Sequence changes in a minibinder against the ribonuclease VapC

A tryptophan is the most distinctive residue of the site studied here: a broad aromatic surface on a target helix, bordered by glutamines and by nonpolar side chains from a neighbouring helix. The target is ribonuclease VapC from bacteria, the toxin half of a toxin-antitoxin pair. The binder is a 69-residue minibinder. Structures and outcomes alike are a prediction model's reading of the interface, not laboratory measurements.

Target, ribonuclease VapC: MGSLTLPTGGPVYLDANGFIYSVERIEPYASLLQPLWQAAQNRELEIISSELVILETLVKPLREKDETLVSIFRALLFEAREVRLIPTTTAIWETAAHLRATLGLKTPDAVHVATAIAVRSTTFITNDPHFRRASELSVIVLKELLEDESQ

Starting binder: EIRLSFDELQVIYEAMEEFERRVAAGEDGDDDEDTAIFNSYLDSFSSDQKKRMIKFFLKLVRRWRRRRR

Computed backbone of the complex, before any changes:
């Protein structure tokens, strides 16, 4: 099984699926992400993301009326020391428009890339290889860690 | 608000799943009974962590009970 190689220090950007896999314990990705959470809990790095993940994580549990899961996501995203969410400012929206125009990213993806650029996060953990279009980012695609072992 | 880590939240989420399963099986109790069961999940946590985790857990249980008929 491939493993997640983390930078020493500095922020690590995580997209919405990373939070979902981790909280809902969706394997094999929850296990792949465990070292990230351990490093953040030990204050060896900080996990950052966009405030957009509030929307992206809460829609499904709200639709399903899963109040427990809603409360867990809220506590993690709003209160936990490991995670810092970046507000989507006007400047980030404008950068996202340029990224969408030049790289063909869908709007949520363009917002994530624009946010990561704004805070100078170079490590970007996702399960969507389309983020590699943003050459400024060192993108880690979780499912590709698994593919390295398939032969 | 109560500031909890990812590990603490995972323990609380596991405990809530068990609580909901017990109530579905007809074993609904009160706050004291719920706290006693939750304490079995907390052996590895400091006293200060336990206080915060119990407070958050009971908030979830009370909210869950209020929404049921």
């Amino acid at each position: 099984m491939g493993s997640l190689t983390l930078p020493t220090g500095g922020p690590v950007y995580l997209d919405a699926n990373g939070f979902i896999y981790s909280v809902e314990r969706i394997e094999p990705y929850a296990s792949l992400l465990q070292p990230l959470w351990q490093a953040a809990q030990n204050r060896e790095l900080e996990i950052i993301s966009s405030e957009l993940v509030i929307l992206e994580t809460l829609v499904k549990p709200l639709r399903e009326k899963d109040e427990t899961l809603v409360s867990i996501f809220r506590a993690l995203l709003f209160e936990a020391r490991e995670v810092r969410l970046i507000p989507t400012t006007t400047a980030i929206w404008e950068t996202a428009a340029h990224l969408r125009a030049t790289l063909g990213l869908k709007t949520p993806d363009a917002v994530h890339v624009a946010t990561a650029i704004a805070v100078r996060s170079t490590t970007f953990i996702t399960n969507d290889p389309h983020f590699r279009r943003a050459s400024e980012l060192s993108v880690i695609v979780l499912k590709e860690l698994l593919e390295d072992e398939s032969q | 608000e109560i500031r909890l880590s990812f590990d603490e939240l995972q323990v609380i989420y596991e405990a809530m799943e068990e609580f909901e399963r017990r109530v579905a099986a007809g074993e609904d109790g009160d706050d004291d009974e719920d706290t006693a069961i939750f304490n079995s999940y907390l052996d590895s946590f400091s006293s200060d962590q336990k206080k915060r985790m119990i407070k958050f857990f009971l908030k979830l249980v009370r909210r869950w009970r209020r929404r049921r008929r």

The tryptophan is target residue W37. In the starting model, binder helix 1 supplies most of the contacts. F6 lies against target S22, W37 and L76, L9 against I72, A75 and L76, and Y13 against R25, T68, L69 and I72. Helix 3 adds F56, which rests on S71 and A75, and R63, which hydrogen-bonds to S71. Charged target residues, including R25, E67, E79 and R81, surround these nonpolar patches. Each variant below is compared with the running best, which is at first the starting binder.

Variant 1. Carrying R to S at position 67, the binder is predicted to form an interaction with the target that matches that of the running best. R67, on helix 3, lies along target E67 and forms a salt bridge with it. S67 is short and uncharged, and keeps only slight contact there. The pairing probably contributes little overall, perhaps because it is a single charged contact among many others. The running best is unchanged.

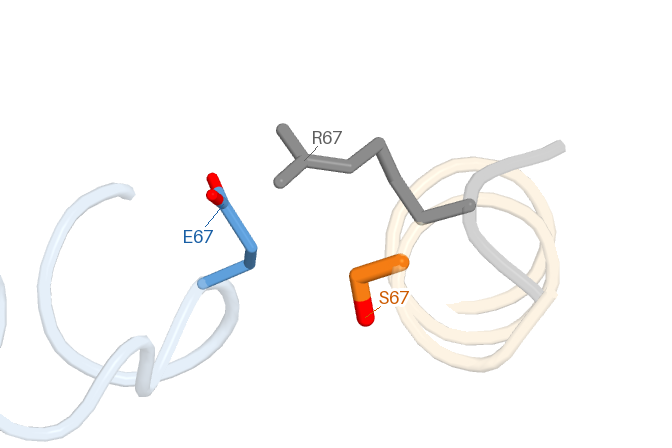
Close-up of R67S beside target E67, with the old side chain in gray, the new one in orange and the target's residue in blue. Each close-up shows one of several predicted models, with close polar atoms joined by dashes; only those that persist from model to model count as bonds in the text.

Variant 2. It is the Q to D variant at position 10 whose binding to the target is assessed here, and that binding is predicted to be on par with that of the running best. The side chain of Q10, on helix 1, hydrogen-bonds to the backbone of target V23. D10 gives this up but forms a salt bridge with target R25, and its own backbone also hydrogen-bonds to R25. One polar interaction seems to replace another, with opposite charges suiting the new pair. Q10 stays.

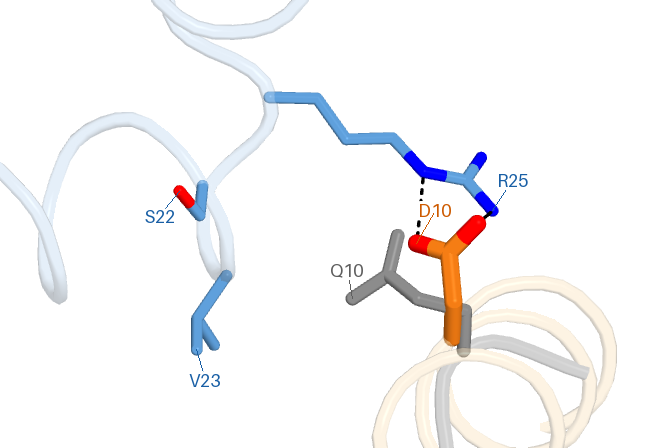
Close-up of Q10D with target residues S22, V23 and R25.

Variant 3. Binding by the F to H variant at position 6 is predicted to resemble that of the running best. F6 sits against target S22, W37 and L76, while its backbone hydrogen-bonds to E82. H6 keeps W37, L76 and the backbone bond but loses the S22 contact. Histidine is also a flat aromatic ring, which may be why it serves about as well beside the tryptophan. F6 stays.

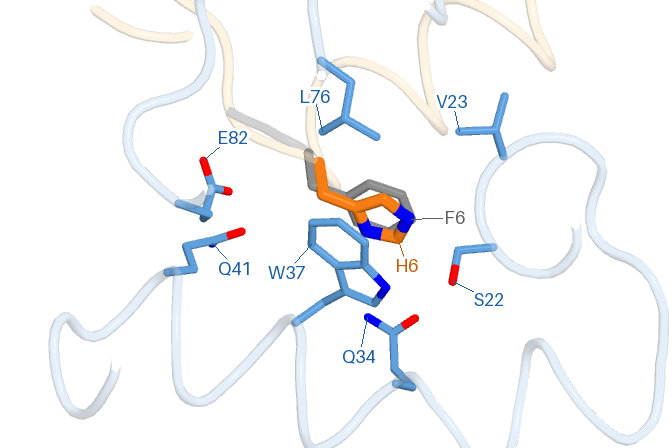
Close-up of F6H with target residues S22, V23, Q34, W37, Q41, L76 and E82.

Variant 4. Applied to this binder, the joint substitution of F to P at position 6, L to M at position 9, I to L at position 12 and E to A at position 14 is predicted to be strongly detrimental to binding the target. All four positions are on helix 1. Before the change, F6 and L9 cover target W37, I72, A75 and L76, while I12 and E14 touch the target only lightly. Afterwards the model cannot place the binder with confidence, so no new contacts can be read. Proline tends to disrupt helices and is a plausible contributor, but the four changes are not separated. None is kept.

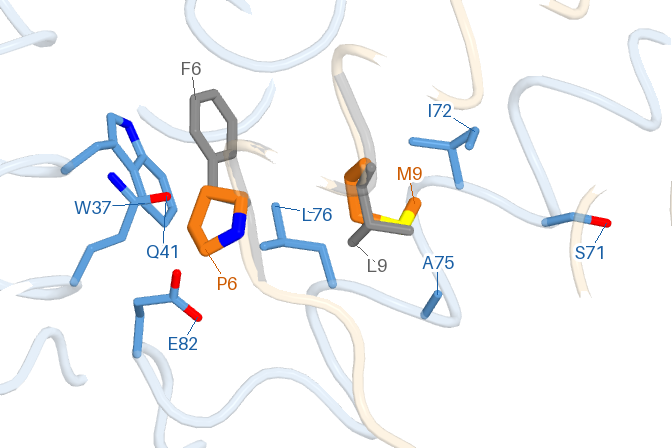
Close-up of F6P and L9M, the variant laid onto the earlier design's pose, with target residues W37, Q41, S71, I72, A75, L76 and E82.

Variant 5. In silico, E to R at position 17 should not alter affinity for the target. E17, on helix 1, forms a salt bridge with target R25. R17 reverses the charge and pairs with target D66 instead, while the backbone hydrogen bond from binder D7 to target Q41 disappears. The site offers both charges within reach, so a residue of either sign can probably find a partner. E17 stays.

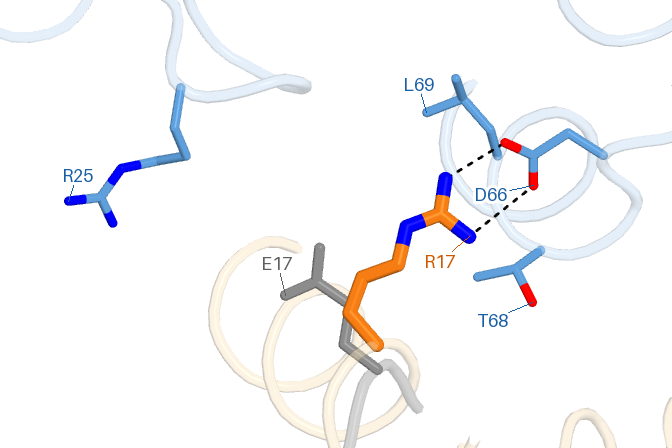
Close-up of E17R with target residues R25, D66, T68 and L69.

Variant 6. Carrying D to F at position 7, the binder is predicted to form an interaction with the target that is stronger than that of the running best. D7, on helix 1, touches only target Q41, with hydrogen bonds from both its side chain and its backbone. F7 gives up those bonds and spreads over W37, Q38 and Q41. A large aromatic side chain probably suits the tryptophan better than a small charged one. F7 is carried forward in the new running best.

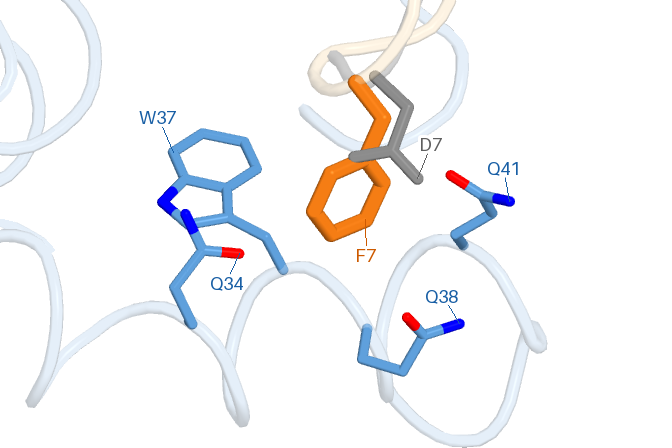
Close-up of D7F with target residues Q34, W37, Q38 and Q41.

Variant 7. It is the variant with S to P at position 5, L to N at position 9, Q to K at position 10 and M to Q at position 16 whose binding to the target is assessed here, and that binding is predicted to be far weaker than that of the running best. L9 normally covers target I72, A75 and L76, and M16 covers T68; S5 and Q10 make only light contacts. The model finds no pose it trusts for the new binder. Replacing nonpolar L9 and M16 with polar side chains probably suits these surfaces poorly, though the share of each change is unknown. The running best stands.

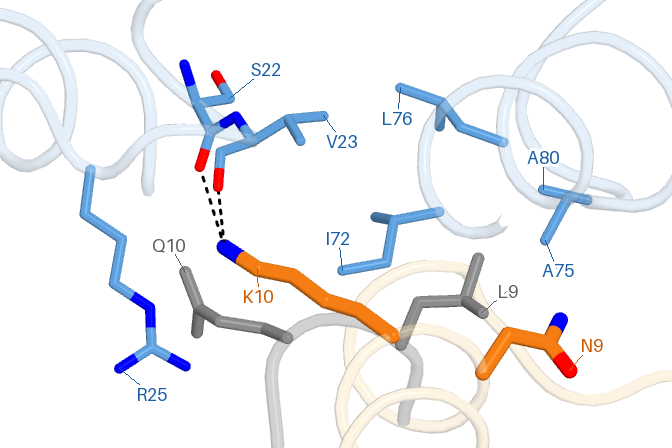
Close-up of Q10K and L9N with target residues S22, V23, R25, I72, A75, L76 and A80.

Variant 8. Binding by the R to N variant at position 3 is predicted to resemble that of the running best. The side chain of R3, in the loop before helix 1, hydrogen-bonds to the backbone of target E79 and lies along that residue, but it also sits near the like charge of target R81. N3 keeps only faint contact with both. Losing the bond may be offset by removing the repulsion. R3 stays.

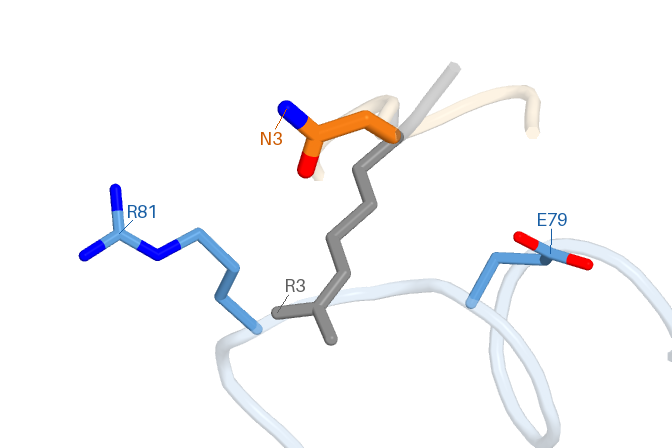
Close-up of R3N with target residues E79 and R81.

Variant 9. Applied to this binder, S to N at position 5, F to Y at position 7, Q to E at position 10 and M to H at position 16 are together predicted to be strongly detrimental to binding the target. Y7 keeps the contacts of F7 with target W37, Q38 and Q41, and its side chain adds hydrogen bonds to the backbones of Q34 and Q38. H16 still rests on T68, while N5 and E10 touch the target lightly, as S5 and Q10 do. The hydrogen bond from binder E20 to T68 is lost, but the contacts do not explain so large a drop. All four changes are dropped.

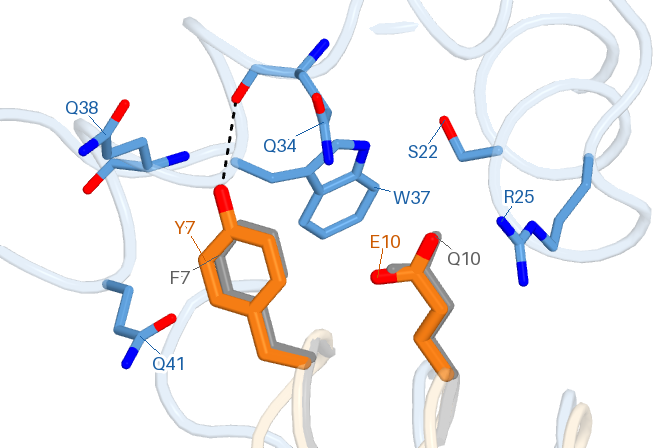
Close-up of F7Y and Q10E with target residues S22, R25, Q34, W37, Q38 and Q41.

Variant 10. In silico, Y to R at position 13 should lower affinity for the target. Y13, on helix 1, lies over target T68, L69 and I72. R13 loses all three and sits near target R25, which carries the same charge. Both the lost nonpolar contact and the repulsion probably count against it. Y13 stays.

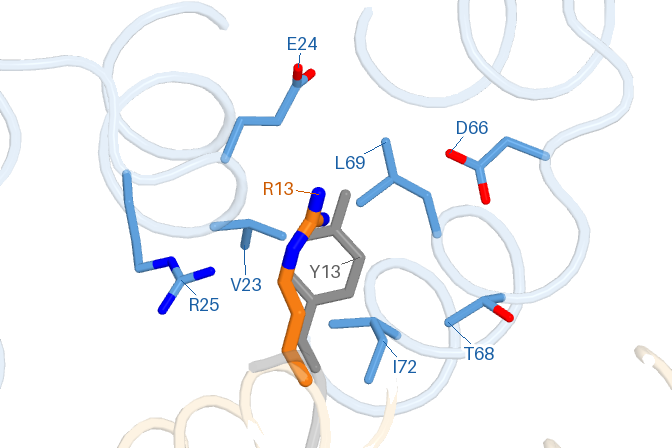
Close-up of Y13R with target residues V23, E24, R25, D66, T68, L69 and I72.

Variant 11. Carrying F to N at position 7, Y to F at position 13, E to V at position 20 and L to N at position 60, the binder is predicted to form an interaction with the target that is far weaker than that of the running best. N7 keeps only a trace of contact with target Q41, losing W37 and Q38. F13 retains its predecessor's contacts and adds R25. V20 loses the hydrogen bond to T68, whereas N60, on helix 3, gains one to S71. The loss of aromatic cover at position 7 is a likely contributor, but the changes are not tested apart. The running best is unchanged.

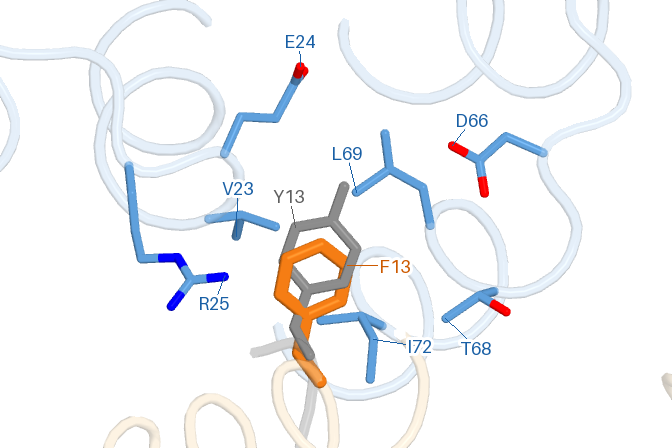
Close-up of Y13F with target residues V23, E24, R25, D66, T68, L69 and I72.

Variant 12. It is the variant with E to S at position 1, R to A at position 21, Y to R at position 41 and D to A at position 43 whose binding to the target is assessed here, and that binding is predicted to be stronger than that of the running best. These positions lie in a loop, helix 1, helix 2 and another loop, and none has a steady target contact beforehand. Afterwards S1 just reaches target E79, and the other three still make no steady contact. The contacts do not explain the gain, nor can it be assigned to any one change. All four are carried forward, alongside F7.

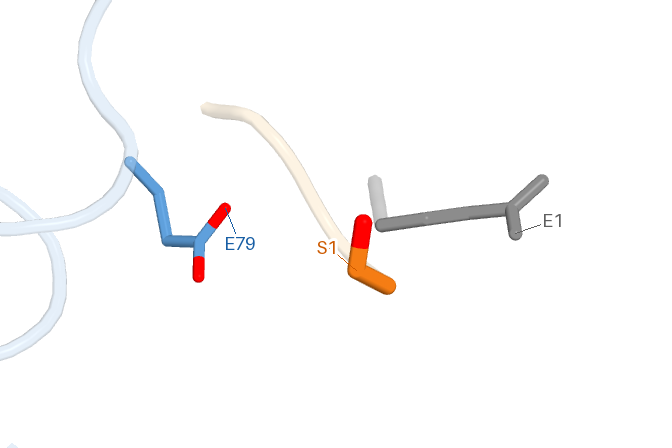
Close-up of E1S with target residue E79.

Variant 13. Binding by the variant with F to L at position 6, S to P at position 47, I to K at position 54 and R to Q at position 63 is predicted to trail that of the running best. L6 keeps the contacts of F6 and adds target V23, and Q63 keeps the hydrogen bond to S71. P47 and K54, both on helix 3, do not touch the target, as before. The salt bridge from binder E17 to target R25 is lost, though variant 5 suggests that this alone matters little. The contacts leave the result largely unexplained, and none of the four is kept.

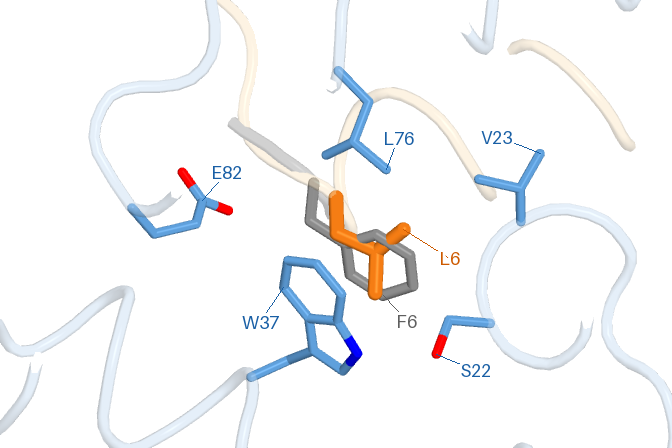
Close-up of F6L with target residues S22, V23, W37, L76 and E82.

Variant 14. Applied to this binder, S to N at position 5 is predicted to be neutral for binding the target. S5, in the loop before helix 1, has only a light contact with target E82. N5 hydrogen-bonds to target Q41 and rests against it. The two polar side chains are well matched, yet one more such contact seems to add little here. S5 stays.

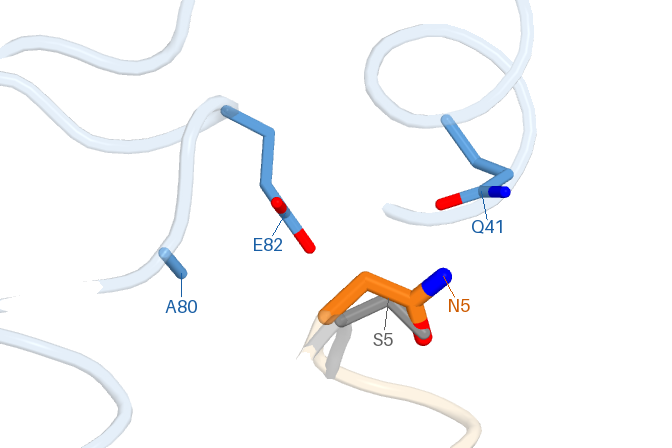
Close-up of S5N with target residues Q41, A80 and E82.

Variant 15. In silico, the combination of I to F at position 2, E to A at position 20, F to M at position 56 and R to I at position 67 should lower affinity for the target. F2 and A20 lose the faint contacts of I2 with target E79 and of E20 with T68. M56, on helix 3, has a much looser hold on S71 and A75 than F56, while I67 still lies along E67. The weaker nonpolar contact at position 56 may contribute, but the changes arrive together. The running best stands.

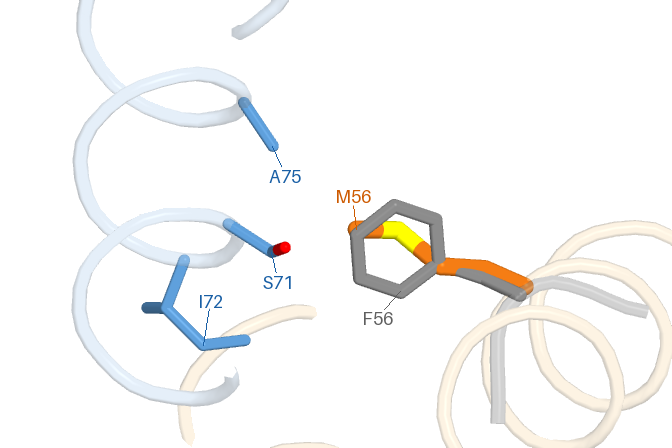
Close-up of F56M with target residues S71, I72 and A75.

Variant 16. Carrying L to F at position 9, E to M at position 20, F to D at position 56 and R to K at position 67, the binder is predicted to form an interaction with the target that is far weaker than that of the running best. F9 keeps target A75 but trades I72 and L76 for E79 and A80. D56 abandons S71 and A75 altogether, M20 loses its light touch on T68, and K67 remains against E67. Extra hydrogen bonds from binder R3 and L4 to target A80 and R81 do not make up for this. A charged residue at position 56 probably suits the nonpolar patch badly, though its share is not isolated. None is kept.

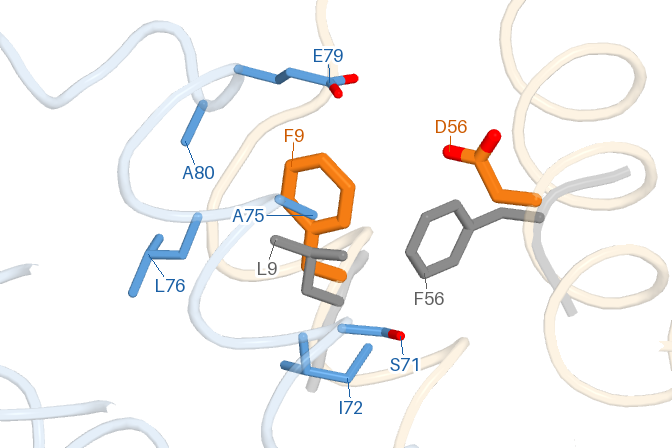
Close-up of L9F and F56D with target residues S71, I72, A75, L76, E79 and A80.

Variant 17. It is the R to S variant at position 67 whose binding to the target is assessed here, now in the improved background, and that binding is predicted to be on par with that of the running best. R67 lies along target E67, this time without a salt bridge, and S67 scarcely reaches it. Binder L9 also loses its contact with target I72. The result agrees with variant 1: the long charged side chain appears dispensable. R67 stays.

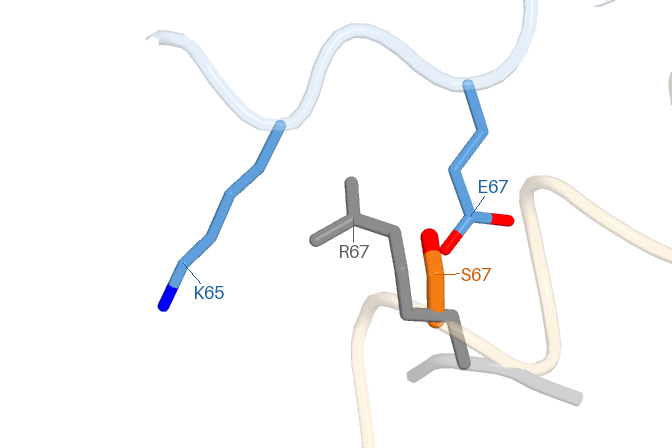
Close-up of R67S with target residues K65 and E67.

The best design overall is therefore the one reached at variant 12. It carries E1S, D7F, R21A, Y41R and D43A, and its binding is predicted to be stronger than that of the starting binder.

Final binder: SIRLSFFELQVIYEAMEEFEARVAAGEDGDDDEDTAIFNSRLASFSSDQKKRMIKFFLKLVRRWRRRRR

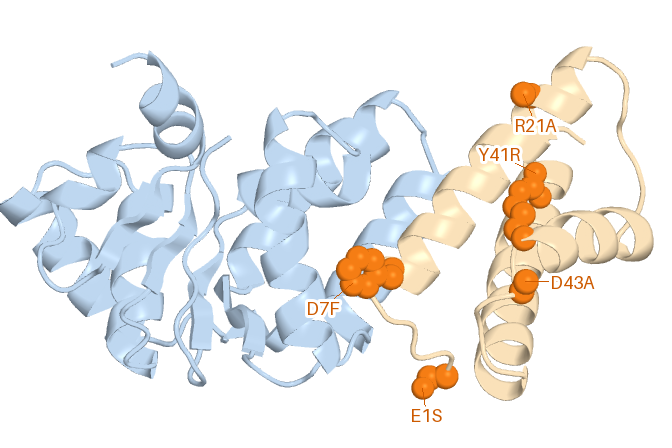
The whole final complex, with the target in pale blue, the binder in pale orange and the side chains that differ from the start as orange spheres.

For this target, the predictions favor a binder that lays a nonpolar, partly aromatic helix face across W37 and the patch formed by T68, L69, I72, A75 and L76. Position 7 gives the clearest lesson, since phenylalanine in place of aspartate is the one single substitution predicted to improve binding. Asparagine and tyrosine there appear only in poor combinations, so neither is judged alone. Position 6 also faces W37, and either phenylalanine or histidine serves; proline and leucine remain unresolved for the same reason.

Position 13 favors tyrosine over arginine, which loses the nonpolar contacts and meets R25. Leucine at position 9 and phenylalanine at position 56 fill the patch in the best design. Every combination that replaces either is predicted to bind less well, which supports keeping them without proving that each is essential.

The charged and polar rim is more forgiving. Single changes at positions 3, 5, 10, 17 and 67 leave predicted binding about the same, even when a salt bridge or hydrogen bond is lost, gained or exchanged. The predictions thus favor spending effort on nonpolar cover before polar detail. They advise against placing a positive charge at position 13 beside R25, and suggest caution with polar or charged residues facing the nonpolar patch and with proline inside the contacting helix. Finally, the joint gain from positions 1, 21, 41 and 43 shows that changes with little or no target contact can still shift the prediction, for reasons the contacts do not reveal.